The target is the antitoxin HigA from Eubacteriales: MDDLKRHLQESLNDPAFRKVWAETEPEYQVVRQLIATRLNKGLTQKELAKLVGTTQSTIARIENGGQNVSIRTLSKLASALESEVKITLQPR

The starting antibody Fv, with each chain numbered sequentially, is: VH: QVQLVQSGAEVKKPGSSVKVSCKASGGSFRYHAYHWVRQAPGQGLEWMGGIFPSEGTTDYNQRFKGRVTITADESTSTAYMELSSLRSEDTAVYYCARLGPSGDEEDSLGYWGQGTLVTVSS VL: DIVMTQTPLSLSVTPGQPASISCRSSQSLLGFDDDNYLHWYLQKPGQSPQLLIYFASNRASGVPDRFSGSGSGTDFTLKISRVEAEDVGVYYCMQEPTDPLTFGQGTKLEIK

Predicted complex (target, then binder):
Amino acid sequence: MDDLKRHLQESLNDPAFRKVWAETEPEYQVVRQLIATRLNKGLTQKELAKLVGTTQSTIARIENGGQNVSIRTLSKLASALESEVKITLQPR
Amino acid sequence: QVQLVQSGAEVKKPGSSVKVSCKASGGSFRYHAYHWVRQAPGQGLEWMGGIFPSEGTTDYNQRFKGRVTITADESTSTAYMELSSLRSEDTAVYYCARLGPSGDEEDSLGYWGQGTLVTVSS
Amino acid sequence: DIVMTQTPLSLSVTPGQPASISCRSSQSLLGFDDDNYLHWYLQKPGQSPQLLIYFASNRASGVPDRFSGSGSGTDFTLKISRVEAEDVGVYYCMQEPTDPLTFGQGTKLEIK
Repeated sequence: MDDLKRHLQESLNDPAFRKVWAETEPEYQVVRQLIATRLNKGLTQKELAKLVGTTQSTIARIENGGQNVSIRTLSKLASALESEVKITLQPR
Repeated sequence: QVQLVQSGAEVKKPGSSVKVSCKASGGSFRYHAYHWVRQAPGQGLEWMGGIFPSEGTTDYNQRFKGRVTITADESTSTAYMELSSLRSEDTAVYYCARLGPSGDEEDSLGYWGQGTLVTVSS
Repeated sequence: DIVMTQTPLSLSVTPGQPASISCRSSQSLLGFDDDNYLHWYLQKPGQSPQLLIYFASNRASGVPDRFSGSGSGTDFTLKISRVEAEDVGVYYCMQEPTDPLTFGQGTKLEIK
């Protein structure tokens, strides 16, 4: 289990953290899908960085934290991974 | 909190090699870049290279072509920089750093070691 | 290599007065994600550099709000609205989007 997954497990025991998590979960889901897609294509972070014209540090930062990735940036990453972005707003 | 602790000062003769260590604690080691930056006395900062431990990929400043080797040991959370064929011009303080910010996470934003003075004298 | 040019290289400021440092890059630092990959560091006497500003305009944790960064593309500015004695040291800009990573020459700030 990587450090991000372990930290998340421990933090979900905190009710205040769970509230923040629910508000930010889409960002973490995007990051997880990005990582999975990159790995399914057999690409390293360095190789993806080269495809989009950035640094490996930038790709690593995007994948390490649930930071707010713009839809425009996500589209560029998805294009480099020969993938499409599909966003759905679902009623609760 | 991330801390980067470097090995101690060294005095070296021209033509020899030096290997400086940088132990990271207080955070994930594997998923961050570790950079080496040197500063000659009275001079500015010069990037030497860096490593991404998770992929084992390295980048080097071509000014040091063939003289710098950067490695990492995940089991000890330690990065290393080896500079060979030392000259008097290599006298400098050598820093390890996690450079460049990560989005909302301040832990990735510019942690620097204390520096290691390497003196090259005949 | 991207050349980073800082002006001035030396600055002597009366406490309480503003200071401004310019950093110009030989190529645009606008990244693929529309951020400007320009960071500012302060090296206080006898210390390691410390991050002040990241992505041109964001203050690092613990950095007083009298520090601000601005600019885009090739022209960037660090401002200190009211200089204090603890602000002495050498200020460096650094670009990240292109290897080798390069720093400006540094701007030495002194109190007069």

Every structure here, and every gain, loss or tie, is computed rather than measured.

The first mutant carries heavy F52Q, replacing a CDR-H2 ring that rests against the target's Gln56, Ser57 and Ala60. One would expect it to bind about as tightly as the starting design, which remains the incumbent. The glutamine touches target Gln56 and hydrogen-bonds to Gln45, so a polar contact may compensate for the lost ring.

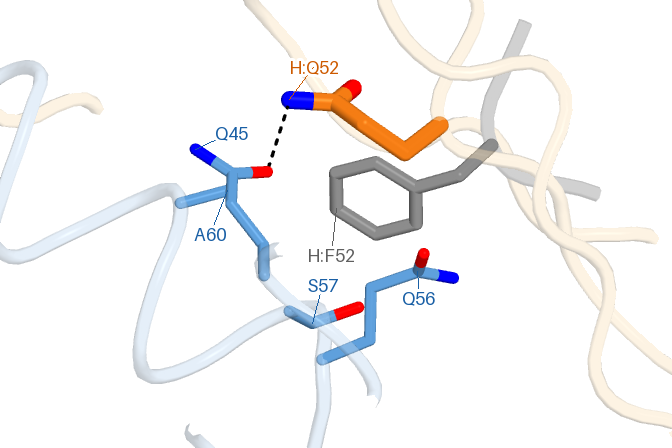
Heavy F52Q, with the old side chain gray, the new one orange, and target Gln45, Gln56, Ser57 and Ala60 blue. Each close-up shows one of several predicted models, with close polar atoms joined by dashes; only those that persist from model to model count as bonds in the text.

Heavy F52T replaces the same ring, alongside light P97V at a CDR-L3 proline that grazes target Thr55. With these replacements, the binder is predicted to hold the target more firmly, and it becomes the incumbent. Heavy Thr52 hydrogen-bonds to target Gln45 and Gln56, and heavy His32 gains a bond to target Asn64, while light Val97 only brushes the surface. A small hydroxyl side chain plausibly suits the glutamines, but neither replacement can be credited alone.

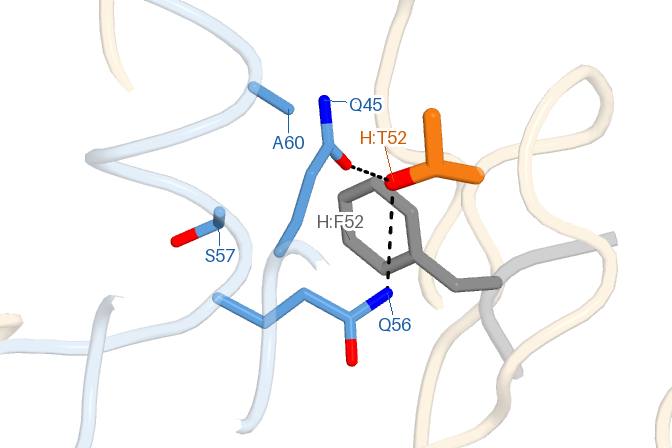
Heavy F52T beside target Gln45, Gln56, Ser57 and Ala60.

Heavy T52F removes that hydroxyl, and heavy Y31N changes a CDR-H1 residue whose backbone bonds to target Asn64. The modelled interface is about as good as that of the incumbent, which stays. The ring regains its original contacts, and heavy Asn31 keeps the backbone bond. Heavy position 52 seems to accept either packing or hydrogen bonding.

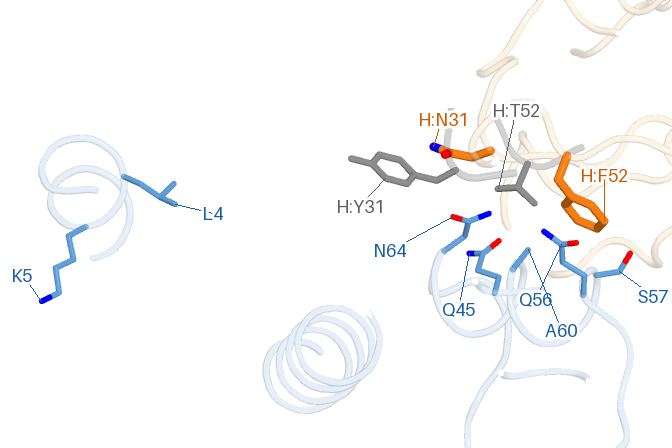
Heavy T52F and Y31N with target residues including Gln45, Gln56 and Asn64.

The next mutant pairs heavy E55I with light Y37T. Heavy Glu55 forms a salt bridge with target Arg38 and bonds to the Gln45 backbone, while light Tyr37 lies against target Thr58 and bonds to Gln67. The mutant is predicted to underperform the incumbent by a wide margin. It cannot be placed reliably on the target. Isoleucine's side chain cannot hydrogen-bond and threonine lacks tyrosine's reach, so either could be responsible.

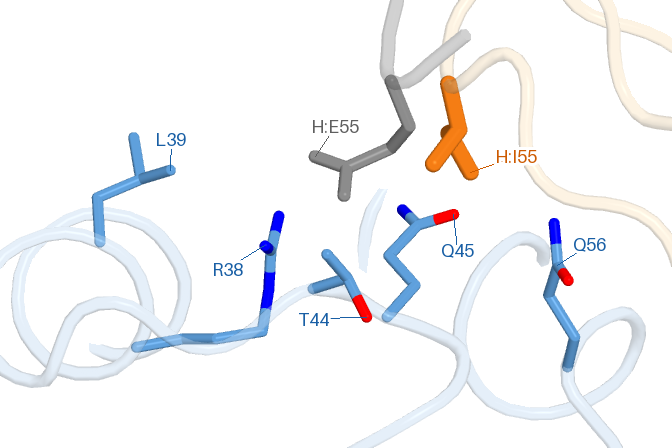
Heavy E55I near target Arg38, Thr44 and Gln45.

Heavy S28T changes a CDR-H1 residue with no lasting target contact, and heavy G100N changes a CDR-H3 glycine that skims target Arg61. One would expect weaker binding than the incumbent's. Heavy Asn100 presses against Arg61, but heavy Tyr31 and Thr52 lose their bonds to target Asn64 and Gln45, respectively. The added bulk may shift the neighboring loops.

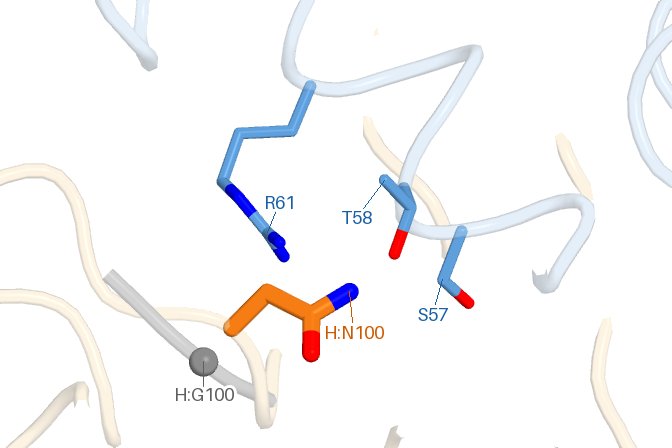
Heavy G100N beside target Ser57, Thr58 and Arg61.

Light F32R and light D99N come together. Light Phe32, in CDR-L1, sits against target Val52, Thr54, Thr73 and Leu77, and light Asp99 touches target Thr55. With this pair, the binder is predicted to hold the target far less firmly than the incumbent does. No dependable bound structure emerges. A charge entering a largely nonpolar patch is a likely cause, though its effect is not isolated.

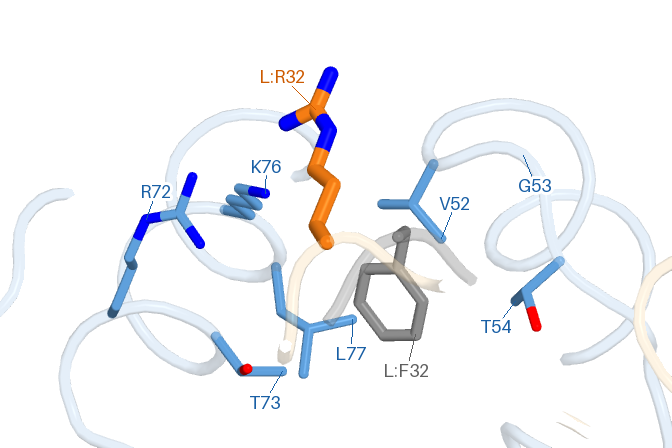
Light F32R, laid onto the earlier design's pose, among target Val52, Thr54, Thr73 and Leu77.

Heavy Y31V, made alone, replaces the tyrosine whose backbone bonds to target Asn64. The computed interface is better than the incumbent's, and the valine is carried forward. It preserves the backbone bond and also nestles against Asn64. A compact, branched side chain apparently fits here better than a large ring.

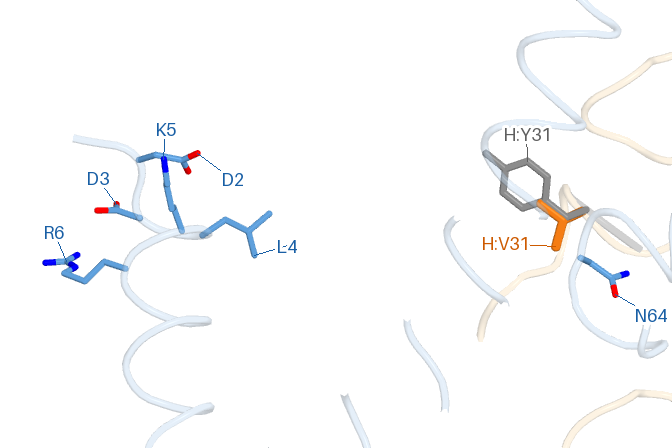
Heavy Y31V with target Asn64 and Asp2 through Arg6.

Light F55I replaces a CDR-L2 ring that leans on target Gln67. The binder bearing it is predicted to underperform the incumbent. Isoleucine makes no persistent contact, and other losses include the bond from light Asp33 to target Gln67. The flat ring probably helps hold that glutamine in place for its partners.

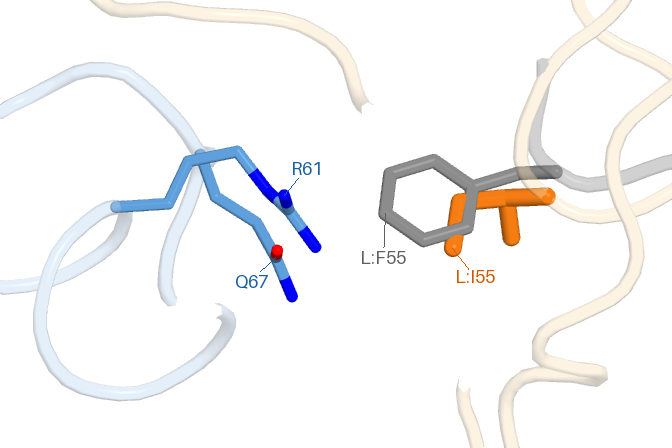
Light F55I near target Arg61 and Gln67.

Heavy T57H is combined with light D99Y. Heavy Thr57 touches target Thr44 and bonds to Gln56 through both backbone and side chain, while light Asp99 touches target Thr55. One would expect about equally tight binding, so the incumbent stays. The histidine keeps only the Thr44 contact, whereas the tyrosine keeps Thr55 and adds a bond to the backbone of target Ser57. Gain and loss may cancel.

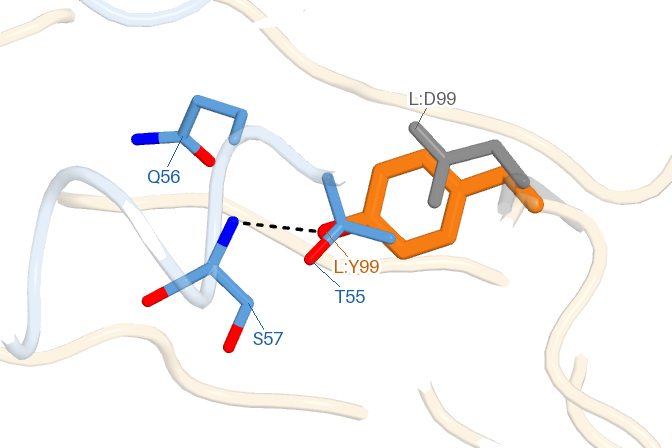
Light D99Y beside target Thr55, Gln56 and Ser57.

Heavy T57V changes that same threonine, now with light E96Y at a CDR-L3 glutamate that bonds to target Ser57 and forms a salt bridge with Arg61. The predicted hold on the target is far weaker than the incumbent's. Both new residues trade polar bonds for packing, valine against target Lys46 and tyrosine against target Thr55. Heavy Asp107 pairs with Arg61 instead, but this apparently cannot make up for the combined losses.

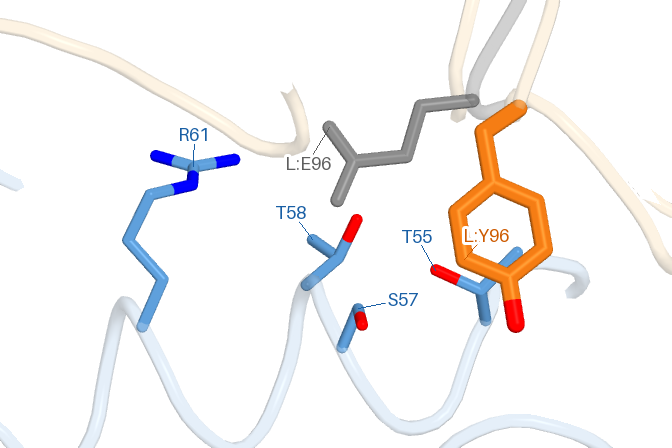
Light E96Y with target Thr55, Ser57, Thr58 and Arg61.

Heavy E55N shortens and neutralizes the partner of target Arg38 and Gln45, while heavy S102Q alters a residue in glancing contact with target Gly66. The modelled interface is worse than the incumbent's. Heavy Asn55 still bonds to Gln45, but no longer to its backbone, and the salt bridge is gone. Heavy Gln102 remains peripheral, suggesting that the cost lies mainly with the asparagine.

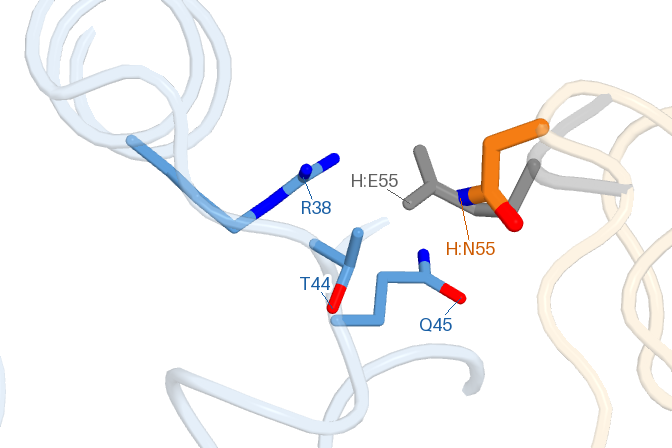
Heavy E55N near target Arg38, Thr44 and Gln45.

Heavy V31P replaces the valine that engages target Asn64, and light L101M replaces a CDR-L3 leucine that scarcely reaches target Thr55. This mutant is predicted to fall short of the incumbent. Proline still touches Asn64 but loses the backbone bond, perhaps because its ring constrains the loop. The methionine merely grazes target Ser57.

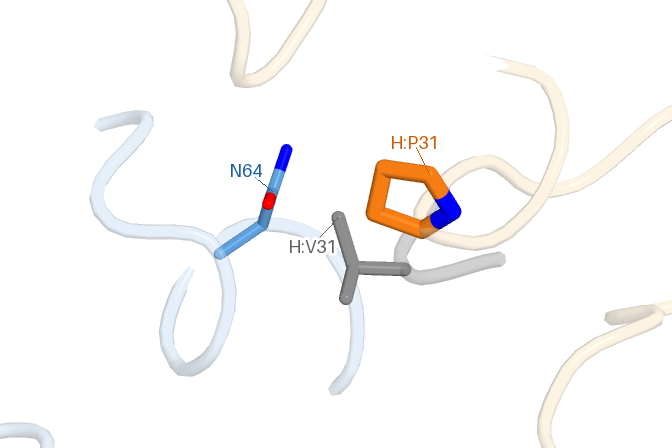
Heavy V31P beside target Asn64.

Heavy G100Y replaces the glycine next to target Arg61, and light F32Y adds a hydroxyl to the ring lying against target Val52, Ile62 and Leu77. One would expect much weaker binding than the incumbent's. Heavy Tyr100 bonds to Arg61, but the backbones of heavy Leu99 and Pro101 both let go of it. Light Tyr32 keeps most of its patch but loses target Ile62. Crowding of the arginine, a hydroxyl in nonpolar surroundings, or both could explain the result.

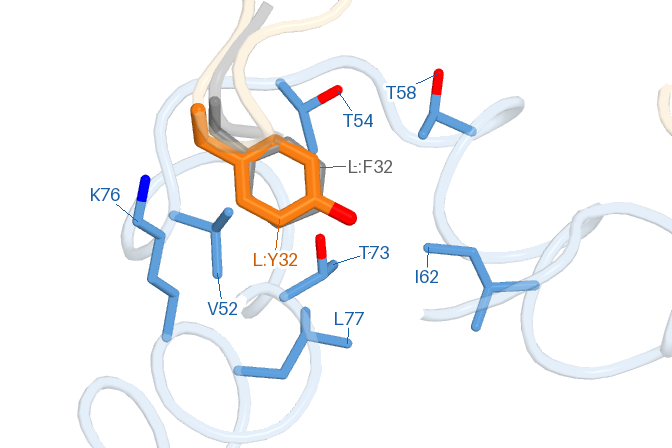
Light F32Y among target Val52, Thr54, Ile62, Thr73 and Leu77.

Heavy E55Q removes the charge facing target Arg38 while preserving side-chain length, and light L101P replaces the leucine near target Thr55. With these, the binder is predicted to hold the target more firmly, and it becomes the incumbent. Heavy Gln55 loses the salt bridge but, unlike asparagine, keeps both the packing against target Gln45 and the bond to its backbone. Reach may therefore matter more than charge. Light Pro101 makes no stable contact, so the contacts do not clearly explain the gain or which replacement supplies it.

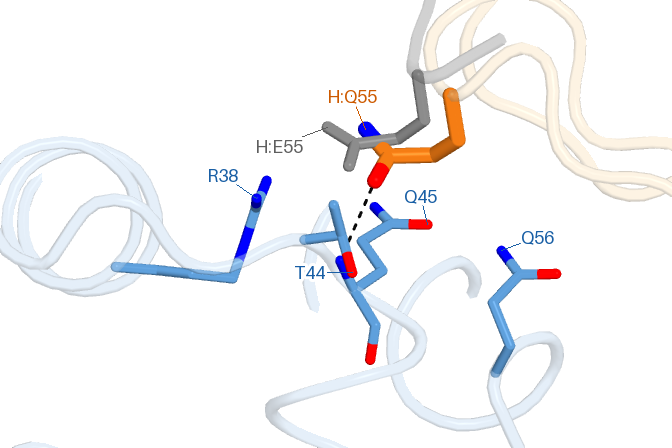
Heavy E55Q with target Arg38, Thr44, Gln45 and Gln56.

Heavy T57R changes a threonine that now only brushes target Gln56, and light D33G removes a CDR-L1 side chain from a residue that bonds to target Gln67 and touches Thr73. The computed interface is far worse than the incumbent's. No reliable placement is found, so the cause is uncertain. Glycine may loosen the loop carrying light Phe32, and arginine may be unwelcome near target Lys46.

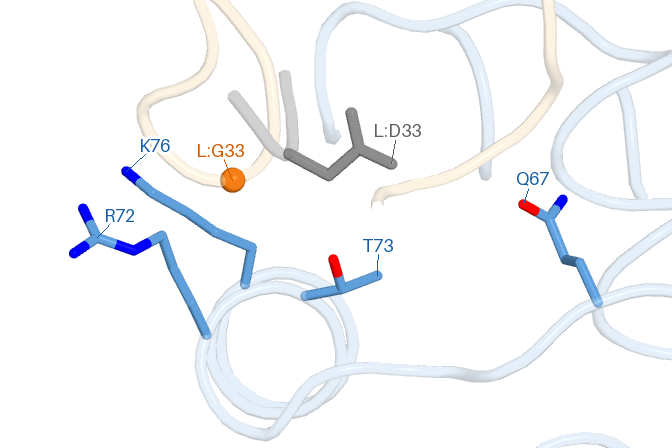
Light D33G near target Gln67, Arg72, Thr73 and Lys76.

The best design overall carries heavy Y31V, F52T and E55Q with light P97V and L101P: VH: QVQLVQSGAEVKKPGSSVKVSCKASGGSFRVHAYHWVRQAPGQGLEWMGGITPSQGTTDYNQRFKGRVTITADESTSTAYMELSSLRSEDTAVYYCARLGPSGDEEDSLGYWGQGTLVTVSS VL: DIVMTQTPLSLSVTPGQPASISCRSSQSLLGFDDDNYLHWYLQKPGQSPQLLIYFASNRASGVPDRFSGSGSGTDFTLKISRVEAEDVGVYYCMQEVTDPPTFGQGTKLEIK

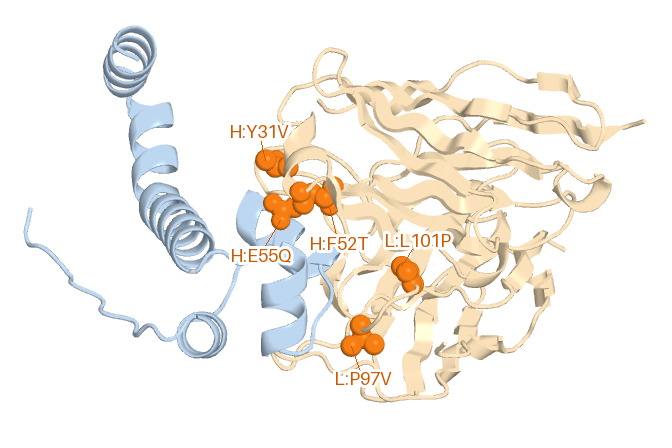
The final complex, with the target pale blue, the binder pale orange and the side chains that differ from the start as orange spheres.

This design is predicted to bind far better than the start, with moderate confidence in its modelled interface. On the light chain, the predictions favor a nonpolar ring at position 32 against target Val52, Ile62 and Leu77, and an acid at position 96 opposite target Arg61. They also favor keeping light Asp33, Tyr37 and Phe55 around target Gln67. Of these residues, only light Phe55 is tested alone.

On the heavy chain, they favor a compact valine at position 31 with its backbone bonded to target Asn64, and a polar side chain at position 55 long enough to reach the backbone of target Gln45. Glycine at heavy position 100 appears to leave room for the loop's backbone to engage target Arg61, while heavy position 52 tolerates threonine, glutamine or phenylalanine. Mostly on the evidence of paired replacements, the predictions disfavor charge or a hydroxyl at light position 32, bulk at heavy position 100, proline at heavy position 31, and removing the partners of target Arg61 and Gln67.